The target is a MarR family transcriptional regulator from Microbacteriaceae.

Target sequence: MDTLPQVDALRGVSRSAFGQSYRLELMLAIARSEDGLCTLTELAQQTGVAMSSLQRPFQSLVDVGLISPVPDADSRYRYFLRNPSAAWTWAVELASAAQAR

Starting nanobody, numbered sequentially along the chain: QVQLQESGGGLVQAGDSLRLSCTTSGSNFSMLSMGWFRQAPGEEREFGASIQLSIFIDYADSVKGRFTISRDNAKNTVYLQMNSLKAEDTAVYYCAAKDVLSRTKKYDFDYWGQGTQVTVSS

Co-folded model of the target and the binder:
Amino acid sequence: MDTLPQVDALRGVSRSAFGQSYRLELMLAIARSEDGLCTLTELAQQTGVAMSSLQRPFQSLVDVGLISPVPDADSRYRYFLRNPSAAWTWAVELASAAQAR
Amino acid sequence: QVQLQESGGGLVQAGDSLRLSCTTSGSNFSMLSMGWFRQAPGEEREFGASIQLSIFIDYADSVKGRFTISRDNAKNTVYLQMNSLKAEDTAVYYCAAKDVLSRTKKYDFDYWGQGTQVTVSS
Repeated sequence: MDTLPQVDALRGVSRSAFGQSYRLELMLAIARSEDGLCTLTELAQQTGVAMSSLQRPFQSLVDVGLISPVPDADSRYRYFLRNPSAAWTWAVELASAAQAR
Repeated sequence: QVQLQESGGGLVQAGDSLRLSCTTSGSNFSMLSMGWFRQAPGEEREFGASIQLSIFIDYADSVKGRFTISRDNAKNTVYLQMNSLKAEDTAVYYCAAKDVLSRTKKYDFDYWGQGTQVTVSS
């Protein structure tokens, strides 16, 4: 019985850490992405959060260099690459702290 | 190093339920992606279920709706609740783990338990 109630706690921690409700769960979905690749569509599907609610936190991650667009203009999917950073480890630690509440 | 130990396997009848447990030893259980795989004799090991960070849960189509994966971070334990068991579910069930930040493919796990036998009599 540990799978769903953590989302509200996760969002509380996300607001405290980033000022954005969905940023932490977005970062966690990116952190676990296969090969470090992701699309916003996949991330919305994985989190269950509407794309419109993810656009701002997603852009924040791009702006600070945590993810970068993959230059492939011929793809109908806009892929982003997860860049190395201590921020991903911190996101996992924040998730652990939220789940312990 | 992460070590995994499964328990809860056994012989049951078709339609029965069974709960598998997998206890980990090592730091940072909450930073592990956990999964259950199974292997029938003479077949390739197949994905059953996975859980990451308590919010990302995946199931193979063959078990979806019948099996439930969950985790208890305080006990360093992942569970597989198996309901409505069928003869086709007979297999050795393996607990698996990988670091959540790993850049591995979906089914490429780094740490494996010894397995526990589940046998479903028709």

All structures and outcomes here are computed predictions, and none comes from an experiment.

Trial 1. The binder's Ile55, in CDR2, grazes target Val7, Leu10 and Glu25, while its Asp58 has no steady partner. What follows from mutating Ile55 to Arg and Asp58 to Gly?

Prediction: Binding is weaker, and the model finds no reliable placement for the binder. Arginine may suit the partly hydrophobic patch poorly, or glycine may loosen the backbone.

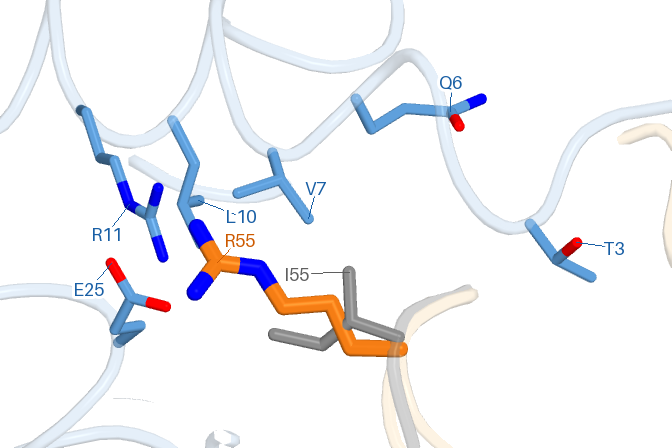
Ile55 to Arg, overlaid on the parent pose near target Val7, Leu10 and Glu25, with the old side chain gray, the new one orange and target residues blue. Only one of the repeated predictions is pictured each time, with dashes for its possible hydrogen bonds; the text counts only contacts that most of the models share.

Trial 2. In CDR3, Ser102 brushes target Ser33, and Thr104 brushes target Glu34 and Asp35. How does the binder fare with Ser102 to Ile and Thr104 to Asp?

Prediction: The effect is negative, and the binding position becomes uncertain. Aspartate could be repelled by the acidic target loop, though the isoleucine may also contribute.

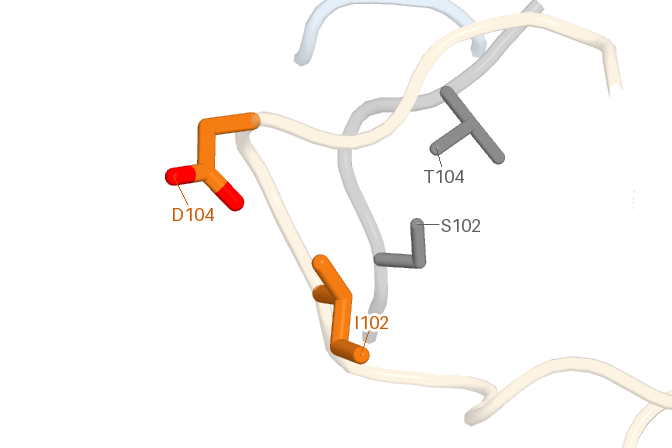
Ser102 to Ile and Thr104 to Asp, overlaid on the parent pose, with no target residue close enough to draw.

Trial 3. Binder Asp58 lacks a steady contact, and Ser102 only skims target Ser33. What do Asp58 to Glu and Ser102 to Thr do?

Prediction: Together they impair binding, leaving no dependable pose. The sparse original contacts do not explain why.

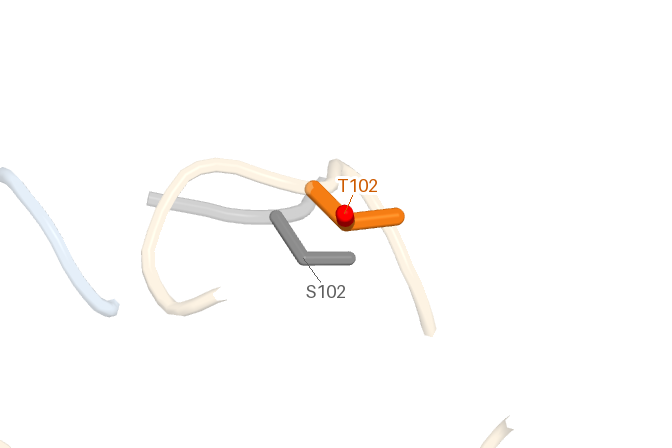
Ser102 to Thr, with no target residue near enough to show.

Trial 4. Binder Leu101 rests against target Ala31 and Trp88, and its backbone hydrogen-bonds to Arg82. What is the effect of Leu101 to Ser?

Prediction: The mutation is deleterious, with no well-defined complex. Serine is probably too small and polar to fill this hydrophobic site.

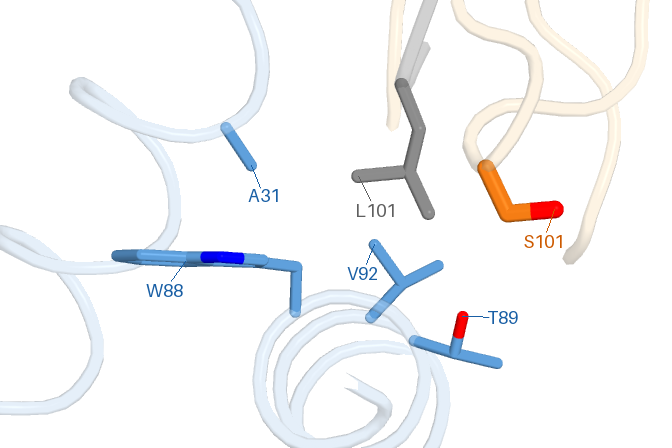
Leu101 to Ser beside target Ala31, Trp88, Thr89 and Val92.

Trial 5. Binder Gln52, in CDR2, lies against target Arg32 and hydrogen-bonds to it. What happens with Gln52 to Lys?

Prediction: Binding weakens, and the binder cannot be placed with confidence. The likely cause is a positive charge set beside the positive arginine.

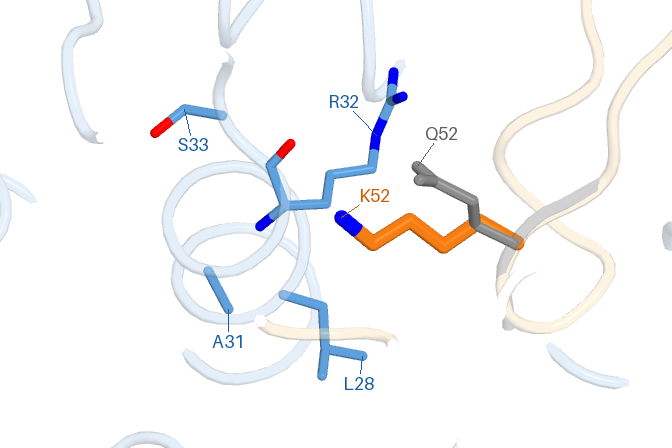
Gln52 to Lys, overlaid on the parent pose near target Leu28, Ala31, Arg32 and Ser33.

Trial 6. Binder Ser102 has just its light contact with target Ser33. What does Ser102 to Thr do alone?

Prediction: It impairs binding and leaves the pose unresolved, so it could account for trial 3. The contacts offer no explanation, but a β-branched residue may disturb the shape of CDR3.

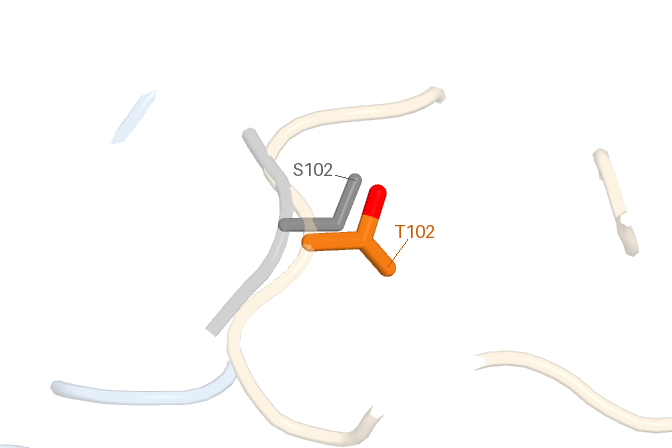
Ser102 to Thr, with no target residue within drawing range.

Trial 7. Binder Ser30, in CDR1, hydrogen-bonds to target Ser96, while Leu101 meets Ala31, Arg82 and Trp88. What comes of Ser30 to Asp with Leu101 to Phe?

Prediction: The pair is deleterious, and no convincing pose emerges. The ring may be too bulky for the leucine's site, or aspartate may upset the hydrogen bond.

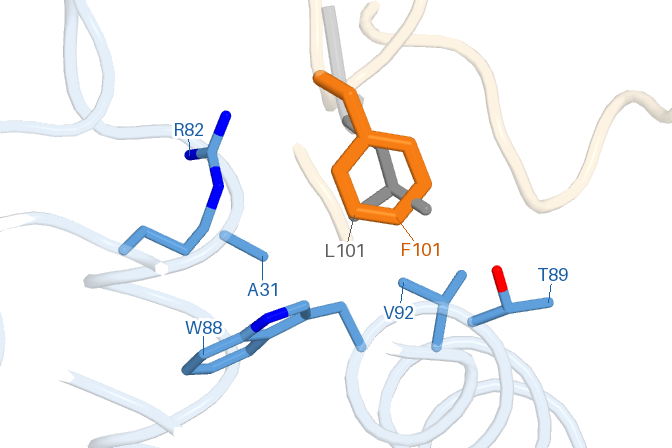
Leu101 to Phe among target Ala31, Arg82, Trp88, Thr89 and Val92.

Trial 8. Binder Gln52 contacts target Arg32, and Lys105 lies along target Glu34 and Asp35, forming a salt bridge with the latter. What results from Gln52 to Phe and Lys105 to Arg?

Prediction: Binding is stronger, and this design becomes the parent sequence. Phe52 lies against Arg32, while Arg105 only grazes the acidic pair. Binder Asp58 gains a salt bridge to Arg32 and Lys106 settles against Glu34, although Leu101 leaves Ala31. An aromatic ring can pair well with arginine, but neither mutation is tested alone.

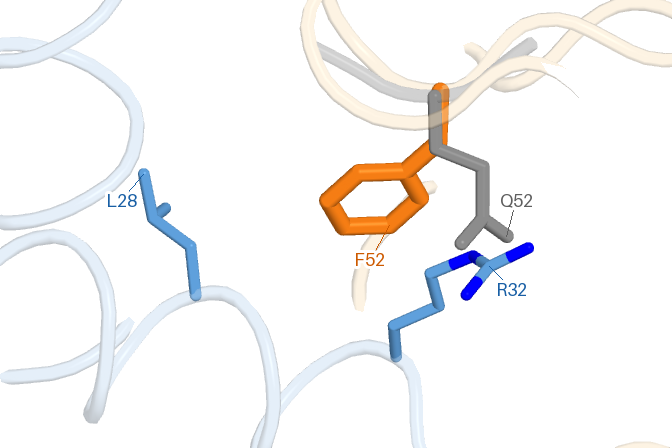
Gln52 to Phe beside target Leu28 and Arg32.

Trial 9. In CDR2, Leu53 touches target Val92 and makes a backbone hydrogen bond to Gln99, while Phe56 covers target Leu28, Ala29 and Arg32. How do Leu53 to Asp and Phe56 to Leu fare?

Prediction: The effect is strongly negative, with no credible pose. A charge on a hydrophobic surface and the loss of a broad ring could both be costly.

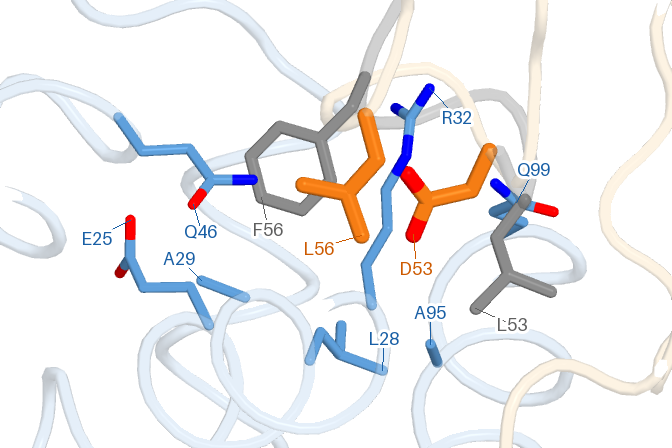
Leu53 to Asp and Phe56 to Leu near target Leu28, Ala29, Arg32 and Gln99.

Trial 10. Binder Phe52 leans on target Arg32. What is the effect of Phe52 to Asp?

Prediction: The mutation is neutral, and the parent sequence keeps Phe52. Asp52 stays against Arg32 and forms a salt bridge with it, while binder Asp58 loses its own. Binder Lys106 releases Glu34, but Ser30 bonds to Ser96 and Leu101 gains Ala31 and Val92. These exchanges seem to cancel.

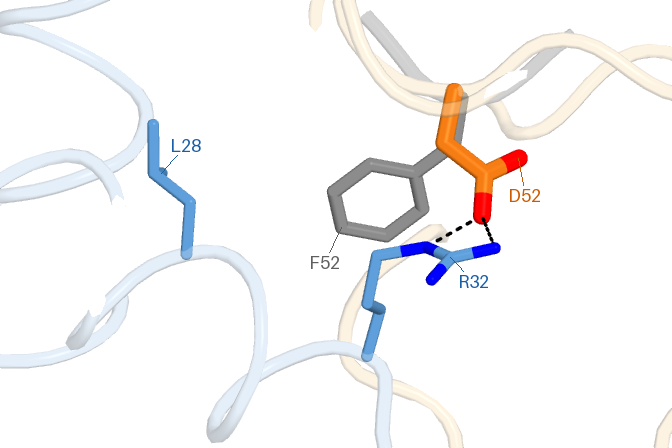
Phe52 to Asp beside target Leu28 and Arg32.

Trial 11. Binder Phe52 contacts target Arg32, and Leu101 now sits against Trp88 and Thr89, its backbone bonded to Arg82. What follows from Phe52 to Glu with Leu101 to Thr?

Prediction: Binding is much weaker, and the placement is unreliable. Earlier trials make the lost leucine the likelier cause, though glutamate may fit less well than aspartate.

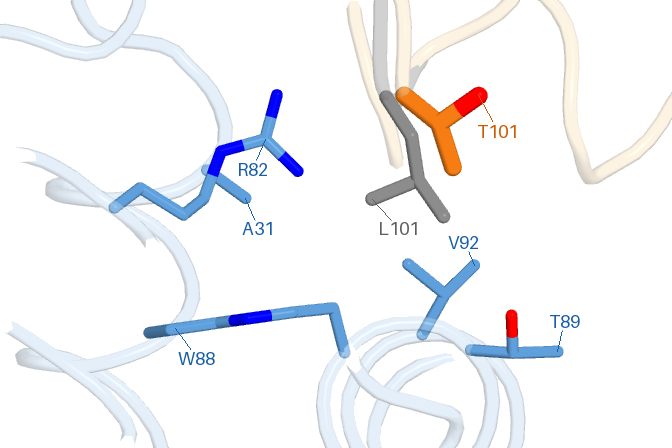
Leu101 to Thr, overlaid on the parent pose near target Ala31, Arg82, Trp88, Thr89 and Val92.

Trial 12. Binder Ile55 nestles against target Leu10, and Leu101 meets Arg82, Trp88 and Thr89. What happens with Ile55 to Ser and Leu101 to Gly?

Prediction: These mutations impair binding, and the model settles on no clear pose. Each removes a hydrophobic side chain from the interface, so either could be responsible.

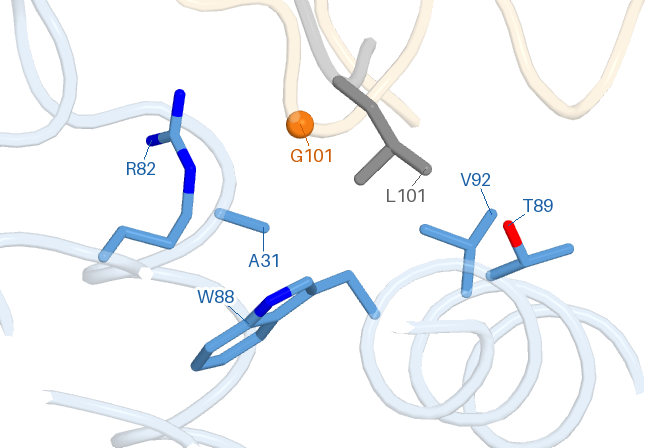
Leu101 to Gly beside target Ala31, Arg82, Trp88, Thr89 and Val92.

Trial 13. Binder Met31, in CDR1, touches target Val92, and Lys98, in CDR3, has no steady partner. What do Met31 to Leu and Lys98 to Ile do?

Prediction: The effect is negative. Leu31 keeps the Val92 contact, and Ile98 has no steady partner either. Binder Phe56 gains Thr47 and Arg105 gains Glu34, but Leu101 loses its backbone bond to Arg82 and Arg103 lets go of Asp35. CDR3 may have shifted unfavorably, through either mutation.

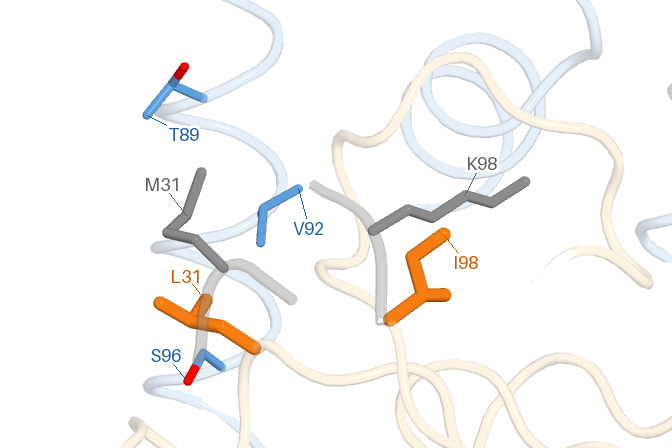
Met31 to Leu and Lys98 to Ile, with target Thr89, Val92 and Ser96.

Trial 14. Binder Phe56 spans target Leu28, Ala29 and Arg32, while Lys106 lies against Glu34 and makes a backbone hydrogen bond to it. What results from Phe56 to Ser and Lys106 to Ser?

Prediction: The combination is deleterious. Ser56 hydrogen-bonds to Arg32, Ser106 keeps the backbone bond and adds a hydrogen bond to Glu34, and binder Met31 reaches Thr89. These gains probably cannot replace the surface that the larger side chains covered.

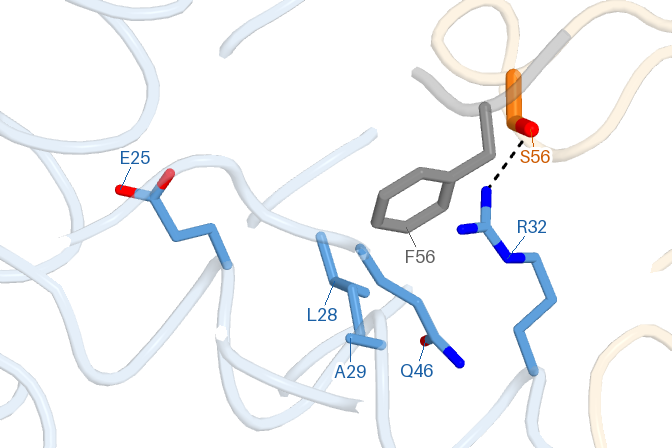
Phe56 to Ser near target Glu25, Leu28, Ala29, Arg32 and Gln46.

Trial 15. Binder Ser54, in CDR2, just reaches target Gln99. What is the effect of Ser54 to Asn?

Prediction: It is beneficial, and Asn54 joins the parent sequence. The new residue lightly touches both Gln6 and Gln99. Binder Ser30 bonds to Ser96, Val100 trades Val92 for Arg32, Leu101 trades Thr89 for Ala31, and Arg103 loses its backbone bond to Asp35. Asparagine's own contacts are faint, so the gain may come from this reseating.

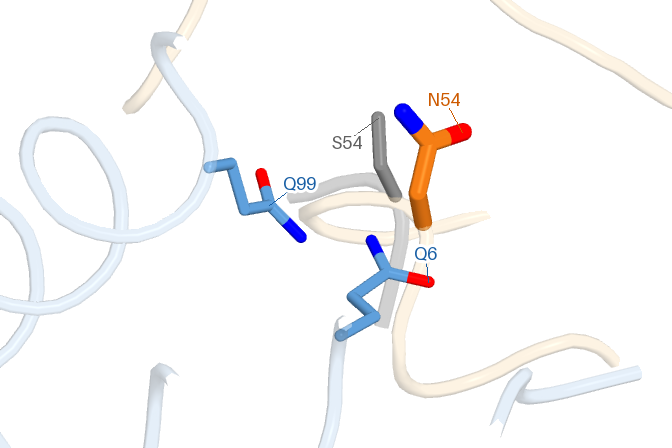
Ser54 to Asn with target Gln6 and Gln99.

Trial 16. Binder Phe56 covers target Leu28, Ala29 and Arg32, and Asp58 forms a salt bridge with Arg32. What comes of Phe56 to Leu with Asp58 to Thr?

Prediction: Binding is far weaker, with no trustworthy pose. Both mutations alter partners of Arg32. Leu56 also appears in trial 9, which casts suspicion on it without isolating it.

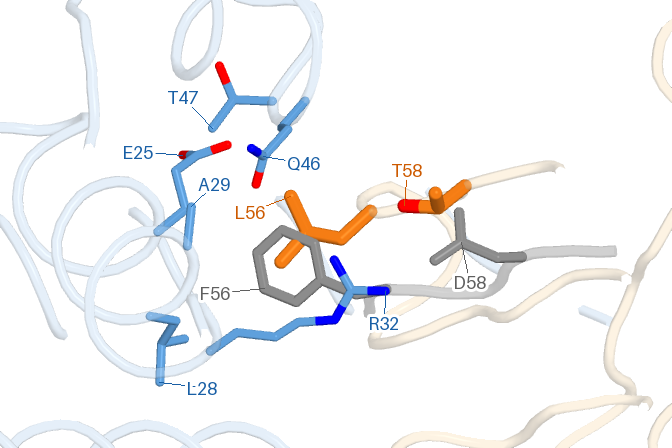
Phe56 to Leu and Asp58 to Thr near target Leu28, Ala29, Arg32, Gln46 and Thr47.

Trial 17. Neither the binder's Ser33, in CDR1, nor its Lys98 has a steady target contact. What happens with Ser33 to Glu and Lys98 to Val?

Prediction: The pair improves binding and is carried forward. Glu33 forms a salt bridge with target Arg32, while Val98 makes no steady contact. Binder Phe56 gains Gln46 and Val100 gains Ala31. Binder Asp58 loses its salt bridge, Arg103 and Thr104 lose contacts with Asp35, and Arg103 approaches the like-charged Arg32. The new salt bridge is a plausible cause, but Val98 may contribute.

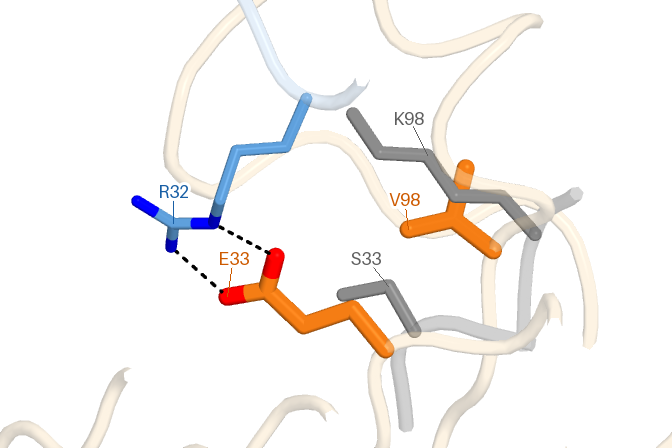
Ser33 to Glu and Lys98 to Val, with target Arg32.

The best design overall combines Ser33 to Glu, Gln52 to Phe, Ser54 to Asn, Lys98 to Val and Lys105 to Arg. Its interface is modelled with confidence, and its predicted binding is much stronger than the starting nanobody's.

Final sequence: QVQLQESGGGLVQAGDSLRLSCTTSGSNFSMLEMGWFRQAPGEEREFGASIFLNIFIDYADSVKGRFTISRDNAKNTVYLQMNSLKAEDTAVYYCAAVDVLSRTRKYDFDYWGQGTQVTVSS

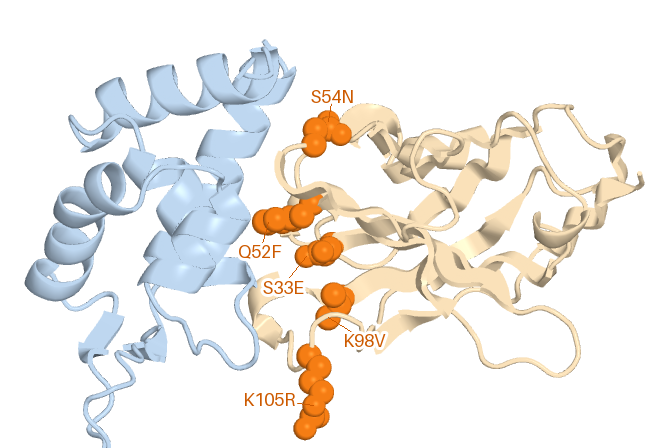
The final complex, with the target pale blue, the binder pale orange and the mutated side chains as orange spheres.

The predictions favor a binder built around target Arg32, with an acidic partner at binder position 33 and aromatic rings at 52 and 56. Aspartate serves about equally well at 52. They also favor hydrophobic cover for the target's helices: binder Leu101 on Ala31 and Trp88, Leu53 and Phe56 on Leu28, Met31 and Leu53 on Val92, and Ile55 on Leu10. Polar contacts complete the site, with binder Ser30 bonded to Ser96 and backbone hydrogen bonds joining binder Asn54 to Gln6, Leu101 to Arg82, and Arg103 and Lys106 to the acidic loop.

The clearest things to avoid are lysine at binder position 52, serine at 101 and threonine at 102, each predicted to impair binding alone. Every other replacement of Leu101, and every replacement of Ile55 or Phe56, is also disfavored, though only in combination with a second mutation.